# Design review: a minibinder for a Prochlorococcus Alr4036 family protein

The starting design is a helical minibinder of 64 residues. Its target is the pyridoxamine 5'-phosphate oxidase Alr4036 family FMN-binding domain-containing protein from Prochlorococcus, possibly a single domain of it. All structures and binding outcomes here come from computation, not from measurement.

Target sequence: MLNNNLPSWRQDLKSSRKKEGKSPSNRWIQLATVSQENEPRLRTVVFRGWHKNSSMIIYTDRRSEKIGHLKSNPSAEILWFFLKTKSQYRFKGKLQELTDNKNYWDTLSEKSKSSWFWESPGEKINPKLQSTFETLSNLPKPENFAVLNFEIDSVDLLKLEQPIHKRYLWEKIKKWEKVEINP

Starting binder sequence: NDDDEDKISDEEFEALLEFMKGLEDDEKFNALDAMLDDDESKYLTKSQIKIVEELLREIARRRQ

Structure prediction before any mutation:
Amino acid sequence: MLNNNLPSWRQDLKSSRKKEGKSPSNRWIQLATVSQENEPRLRTVVFRGWHKNSSMIIYTDRRSEKIGHLKSNPSAEILWFFLKTKSQYRFKGKLQELTDNKNYWDTLSEKSKSSWFWESPGEKINPKLQSTFETLSNLPKPENFAVLNFEIDSVDLLKLEQPIHKRYLWEKIKKWEKVEINP
Amino acid sequence: NDDDEDKISDEEFEALLEFMKGLEDDEKFNALDAMLDDDESKYLTKSQIKIVEELLREIARRRQ
Repeated sequence: MLNNNLPSWRQDLKSSRKKEGKSPSNRWIQLATVSQENEPRLRTVVFRGWHKNSSMIIYTDRRSEKIGHLKSNPSAEILWFFLKTKSQYRFKGKLQELTDNKNYWDTLSEKSKSSWFWESPGEKINPKLQSTFETLSNLPKPENFAVLNFEIDSVDLLKLEQPIHKRYLWEKIKKWEKVEINP
Repeated sequence: NDDDEDKISDEEFEALLEFMKGLEDDEKFNALDAMLDDDESKYLTKSQIKIVEELLREIARRRQ
């Protein structure tokens, strides 16, 4: 299927990201999860790309707390704020770990793959490497490399505009119809 | 016009590093690792990339 069926919020988000600029922080997003004690937990993660039309990809260390959280309760929310467009996106949905994640590993640069490998217990890093030089090519995927799929169910966009702020809601159950609501 | 440089400024880069001091090591690692992604590293100077790599090594040492 061609991607001409993308939800319209994808274009709004693309525009906000483009105007925010080239900083790596443009991909820094806030992920909320629910702990095993039913308490909110929040941290910064990095948007790594799209999975299909309406799911976000996040990489994480398998040892992190968020892995235990999603196994207990997959409900999650992402906040993405853009200062230059004065836009706040709230994405509600479900978080799950992808078991088949080799293709995500294979797309990492050799420098990035090396950084993950430095953390692998028992894997020998040549101690003679004395610079930031690349250590190896074809590094195997480490066990702690985890890929999370955040499947989005709704998007709430608040835009701070004059004279009246604008707010929009899209819901997957309503086929992503863009609905203006009170700010 | 000399403002066509595609790289982020050293001042902006230092601000990102300052923010990262407040992150947990897992969060910091993920942010730094993402900067080495081909889509992001094209906006960093070679000097900035070397700093990212050194910070990643420091995190790896602490995790040992």

The binder's first helix lies against target Pro24 and Trp28. Its second helix runs across the strand residues Arg43, Thr44, Val46 and Arg48 of the target and reaches Ser112, Ser115 and Trp116. The third helix meets target Lys22, Pro24 and Arg27, while the fourth lies along target Lys111, Ser115, Trp118 and Glu119.

## 1. p.Asp6Asn

Swapped into the starting design, p.Asp6Asn is not predicted to alter binding appreciably. Binder Asp6, in the opening loop, only grazes target Lys22, and Asn keeps no lasting contact. Packing by binder Ile8 on target Lys22 and binder Phe29 on target Glu119 also drops out. The charge at position 6 seems to contribute little, and the starting design remains the running best.

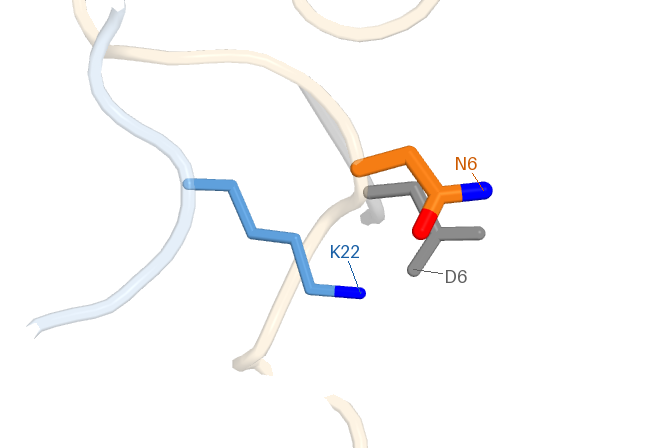
The p.Asp6Asn replacement near target Lys22, with the old side chain gray, the new one orange and target residues blue. The close-ups each come from a single predicted structure, whose polar contacts are dashed; the text counts only contacts that most of the models share.

## 2. p.Leu16Asp

With p.Leu16Asp engineered into the binder, the target is predicted to find it a far tighter partner. In the first helix, Leu16 packs against target Pro24 and Trp28. Asp still touches Trp28 but also hydrogen-bonds to target Ser23 and Ser25, including the Ser25 backbone. Binder Met35 gains contact with Trp28 too.

A short carboxylate is well suited to accepting bonds from hydroxyls and backbone amides near the start of a helix, which probably explains the gain. This variant becomes the running best.

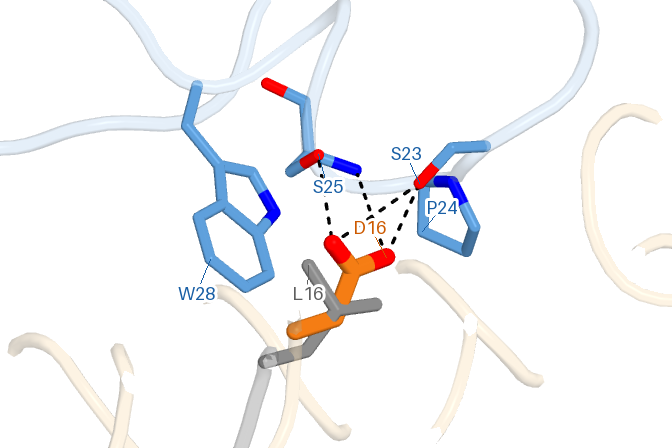
The p.Leu16Asp replacement with target Ser23, Pro24, Ser25 and Trp28.

## 3. p.Tyr43Trp

Relative to the running best, p.Tyr43Trp makes the predicted interaction much weaker. Both rings pack against target Lys22 from the binder's third helix, so the contacts do not explain the loss. The larger indole may fit less well, and Tyr43 stays.

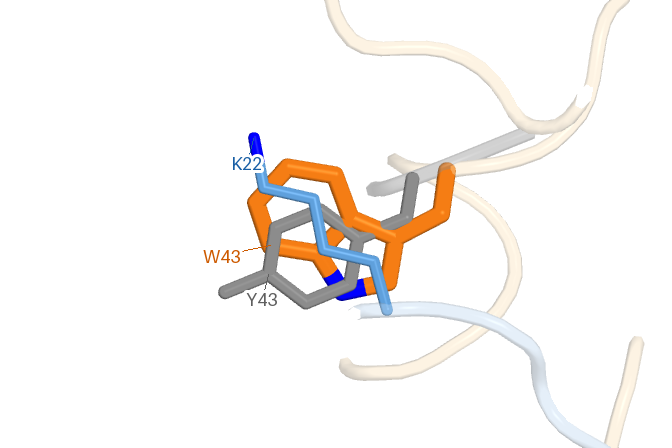
The p.Tyr43Trp replacement beside target Lys22.

## 4. p.Ala34Asp

Once p.Ala34Asp is in the sequence, expected affinity is far lower. Binder Ala34, in the second helix, rests on target Val46. Asp keeps that contact and adds salt bridges to target Arg27 and Arg48, while binder Asp26 and Arg63 pair with target Lys66 and Asp61, respectively.

These extra pairings do not translate into a better prediction. Plausibly, crowding a charged group against a valine costs more than they repay. Ala34 is retained.

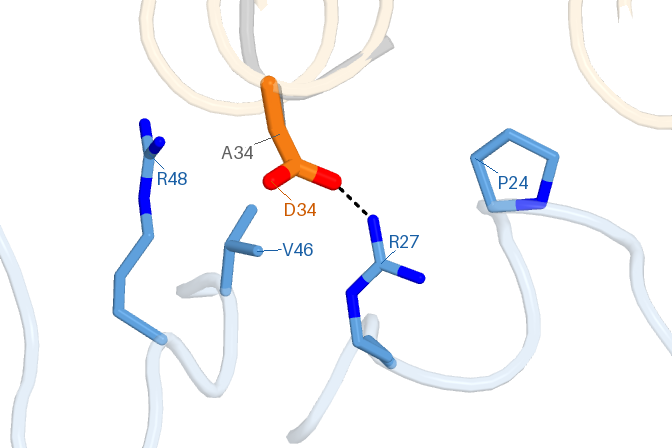
The p.Ala34Asp replacement among target Pro24, Arg27, Val46 and Arg48.

## 5. p.Asp16Tyr

Owing to p.Asp16Tyr, the modelled complex weakens sharply. The variant cannot be placed reliably on the target, so its contacts are unknown. A bulky ring presumably cannot reproduce the close hydrogen bonds of binder Asp16 to target Ser23 and Ser25. The replacement is dropped.

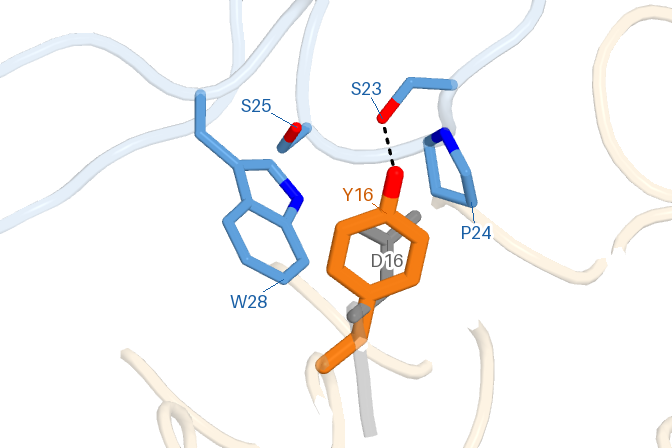
The p.Asp16Tyr replacement with target Ser23, Pro24, Ser25 and Trp28.

## 6. p.Asp16Thr

Swapped into the running best, p.Asp16Thr greatly impairs predicted binding. Thr touches target Trp28 but bonds to neither serine. Other contacts shift: binder Met35 leaves Trp28, and binder Glu27 trades its hydrogen bond to the target Thr44 backbone for a salt bridge with target Lys66.

Since Leu, Tyr and Thr all trail Asp, the site appears to want a carboxylate rather than mere bulk or polarity. Asp16 stays.

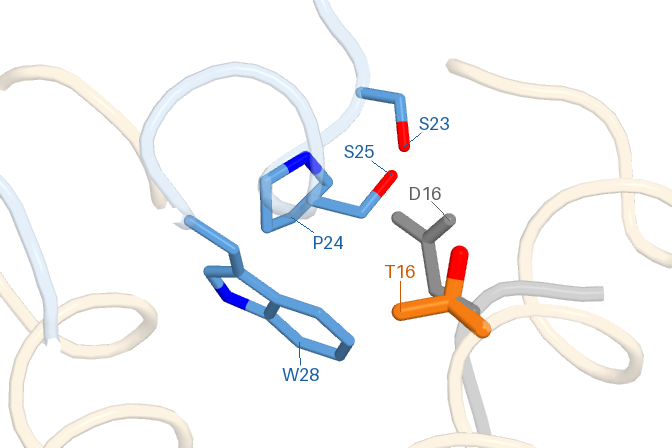
The p.Asp16Thr replacement with target Ser23, Pro24, Ser25 and Trp28.

## 7. p.Leu44Asn

If p.Leu44Asn is built into the binder, the target is expected to find it a much looser partner. Binder Leu44 sits in the loop after the third helix and packs on target Pro24. With Asn, no dependable arrangement of the complex emerges. A polar amide is likely a poor substitute against the nonpolar proline ring, and Leu44 is kept.

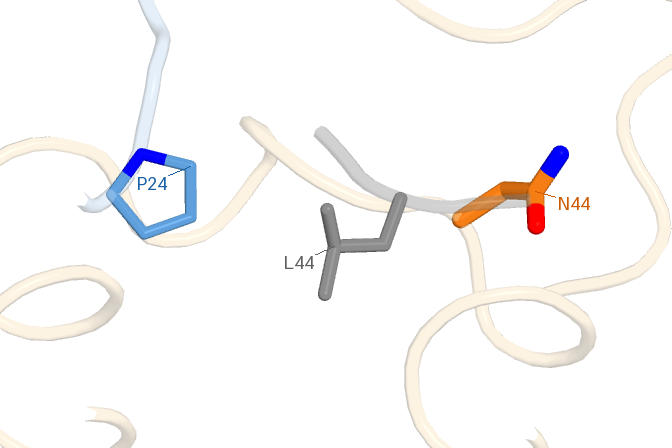
The p.Leu44Asn variant laid onto the earlier design's pose, beside target Pro24.

## 8. p.Ala34Lys

Relative to the running best, p.Ala34Lys makes the computed interaction far weaker. The binding position becomes uncertain, and Lys would bring a long, positive side chain near target Arg27 and Arg48. Because Asp also fares badly here, the likelier common cause is that the spot against target Val46 suits only something small and uncharged. Ala34 stays.

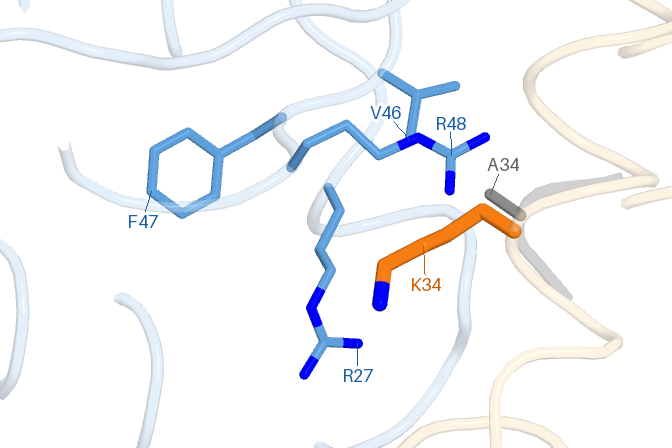
The p.Ala34Lys replacement with target Arg27, Val46, Phe47 and Arg48.

## 9. p.Phe29Tyr

Once p.Phe29Tyr is in place, predicted affinity is much lower. Binder Phe29 packs from the second helix against target Ser115, Trp116 and Glu119, whereas the Tyr variant has no trustworthy pose. Only a hydroxyl is added, which suggests a snug site with no room or bonding partner for it. Phe29 is retained.

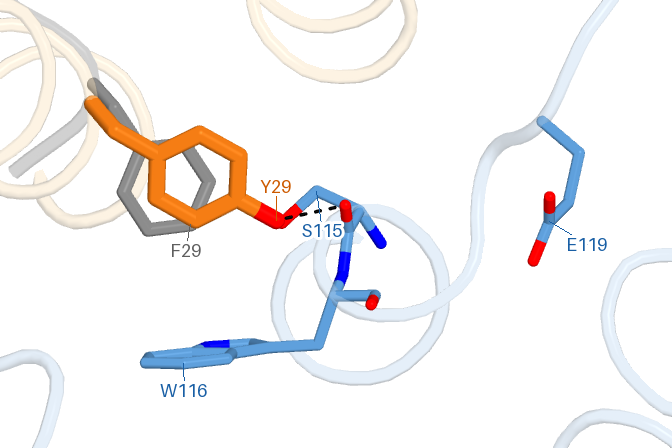
The p.Phe29Tyr replacement with target Ser115, Trp116 and Glu119.

## 10. p.Glu40Asp

Owing to p.Glu40Asp, the modelled complex strengthens. In the binder's third helix, either acid touches target Pro24 and forms a salt bridge with target Arg27, though Asp no longer packs along the arginine. The backbone of binder Ala34 gains a hydrogen bond to Arg27, while binder Asp16 loses its bond to target Ser23.

The shorter acid may let Arg27 settle where it can reach both binder residues. This variant, carrying p.Leu16Asp + p.Glu40Asp, becomes the running best.

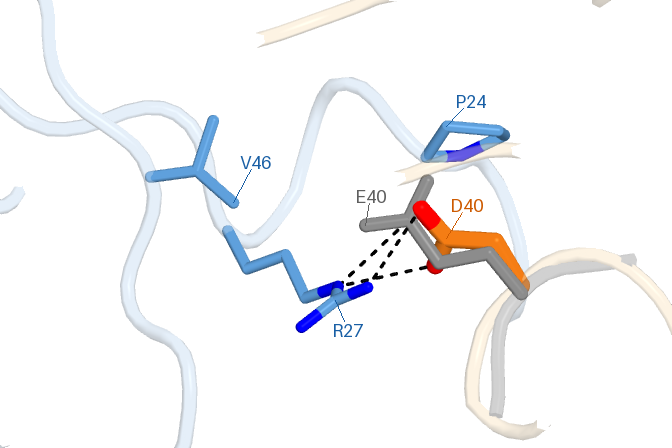
The p.Glu40Asp replacement with target Pro24, Arg27 and Val46.

## 11. p.Leu23Ala

Swapped into the running best, p.Leu23Ala impairs predicted binding. From the loop between the first two helices, binder Leu23 packs on target Thr44, and Ala makes no consistent contact. The lost nonpolar packing probably accounts for the decline, so Leu23 stays.

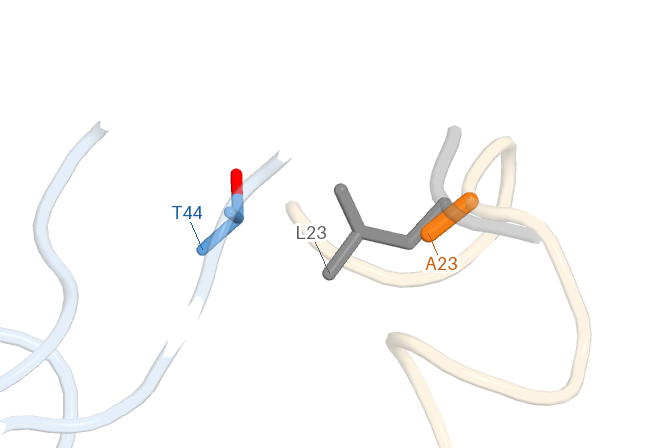
The p.Leu23Ala replacement near target Thr44.

## 12. p.Glu27Leu

With p.Glu27Leu engineered in, the target is predicted to find the binder a far looser partner. Binder Glu27, early in the second helix, lies against target Arg43 and Thr44 and hydrogen-bonds to the Thr44 backbone. The Leu variant cannot be positioned with confidence. Its side chain cannot form that bond and may leave a polar group on the strand unsatisfied. Glu27 is kept.

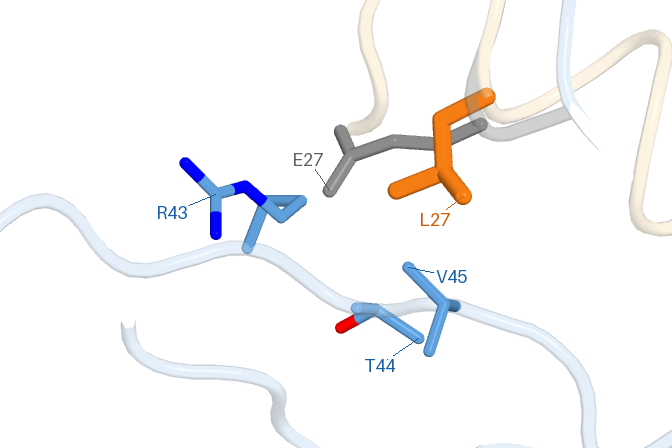
The p.Glu27Leu replacement with target Arg43, Thr44 and Val45.

## 13. p.Arg61Lys

Relative to the running best, p.Arg61Lys makes the predicted interaction neither clearly stronger nor weaker. Both side chains pack on target Phe133 from the binder's fourth helix, although binder Glu27 loses its packing on target Thr44. Either long, basic residue seems adequate, and the running best keeps Arg61.

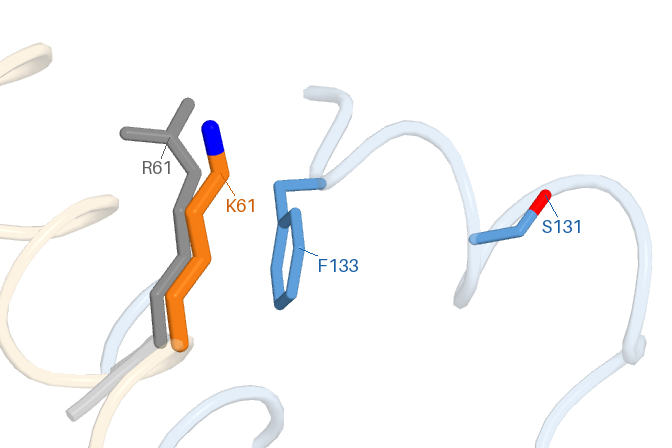
The p.Arg61Lys replacement with target Ser131 and Phe133.

## 14. p.Asp37Glu

Once p.Asp37Glu is in the sequence, expected affinity is essentially unchanged. Binder Asp37, in the loop after the second helix, forms salt bridges with target Arg27 and Arg48. Glu instead touches target Leu108 and hydrogen-bonds to target Ser112 and the Ser109 backbone. One set of polar contacts apparently compensates for the other. Asp37 remains in the running best.

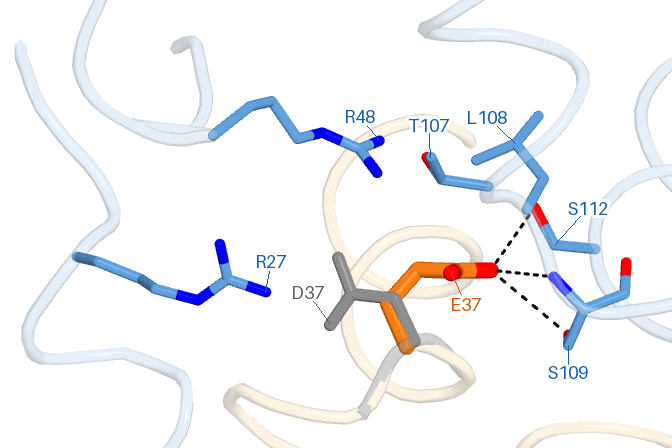
The p.Asp37Glu replacement with target Arg27, Arg48, Leu108, Ser109 and Ser112.

## 15. p.Leu36Tyr

Owing to p.Leu36Tyr, the computed complex weakens greatly. At the end of the second helix, binder Leu36 packs on target Lys111 and Ser112, and its backbone bonds to target Ser109. Tyr packs on Lys111 and target Trp118 instead, and its backbone bond moves to Lys111.

Binder Asp37 picks up bonds to Ser109, and binder Asp16 regains target Ser23. However, binder Asp16 and Glu27 lose their bonds to the target backbone. The larger ring may push the whole binder out of register, and Leu36 stays.

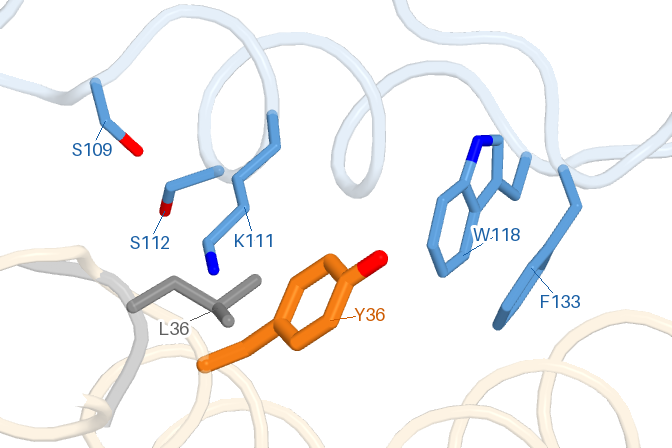
The p.Leu36Tyr replacement with target Ser109, Lys111, Ser112, Trp118 and Phe133.

## 16. p.Tyr43Gly

Swapped into the running best, p.Tyr43Gly severely impairs predicted binding. Gly loses the packing on target Lys22 and may also loosen the binder's third helix. Binder Asp16 exchanges its bond to the target Ser25 backbone for one to target Ser23. With Trp also unfavorable, a ring of about tyrosine's size appears to fit best. Tyr43 is retained.

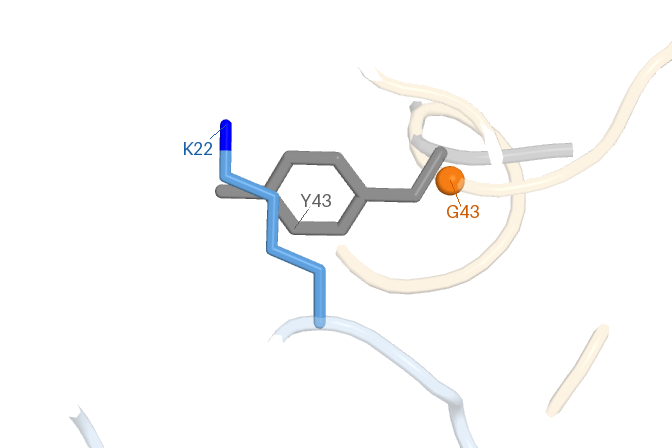
The p.Tyr43Gly replacement beside target Lys22.

## 17. p.Asp37Trp

If p.Asp37Trp is introduced, the target is expected to find the binder a much looser partner. The variant yields no reliable pose. A bulky, neutral indole can neither pair with target Arg27 and Arg48 like Asp nor readily mimic the hydrogen bonds of Glu, which may explain the loss. Asp37 stays.

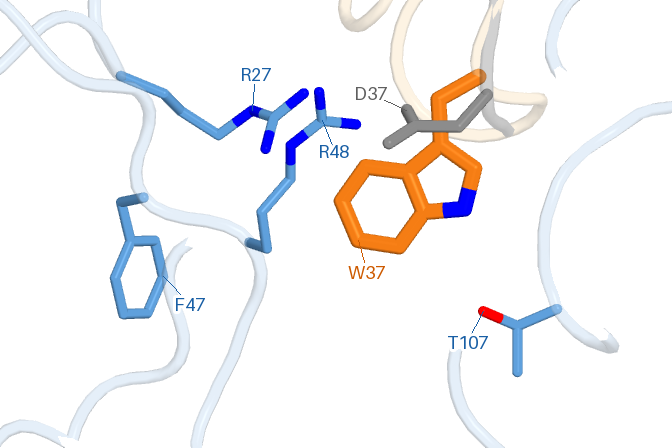
The p.Asp37Trp replacement with target Arg27, Phe47, Arg48 and Thr107.

## The resulting design

The best design overall is variant 10, p.Leu16Asp + p.Glu40Asp. It is predicted to bind far better than the start, and its interface is modelled with confidence.

Final binder sequence: NDDDEDKISDEEFEADLEFMKGLEDDEKFNALDAMLDDDDSKYLTKSQIKIVEELLREIARRRQ

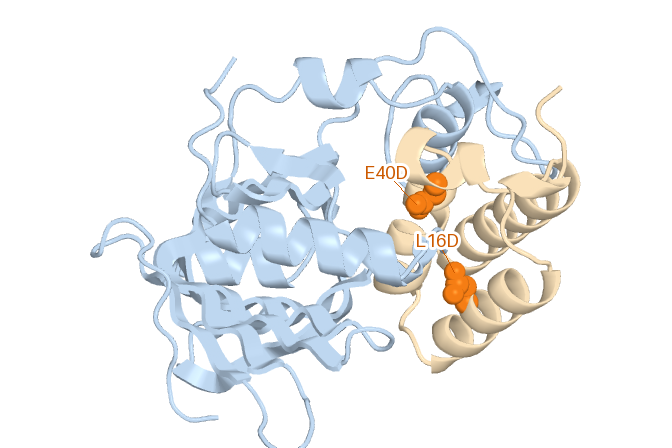
The final complex, with the target pale blue, the binder pale orange and the p.Leu16Asp + p.Glu40Asp side chains as orange spheres.

## What this target wants from a binder

The predictions favor acids placed precisely against the target's polar groups: binder Asp16 at target Ser25, binder Glu27 at the target Thr44 backbone, and binder Asp40 at target Arg27. Binder position 37 accepts Asp or Glu. Binder Asn30 and Asp33 also engage target Arg48, though neither is varied here.

Around these, the predictions favor closely fitted packing. Binder Leu23 meets target Thr44, Phe29 meets target Trp116, Ala34 meets target Val46, Leu36 meets target Lys111 and Ser112, Tyr43 meets target Lys22, and Leu44 meets target Pro24. Binder positions 6 and 61 tolerate the conservative replacements tried.

They disfavor larger aromatic side chains at binder positions 16, 29, 36, 37 and 43, and either charge at 34, even when it adds salt bridges. They also argue against trimming positions 23 and 43, making 44 polar, or removing the carboxylate at 16 or 27.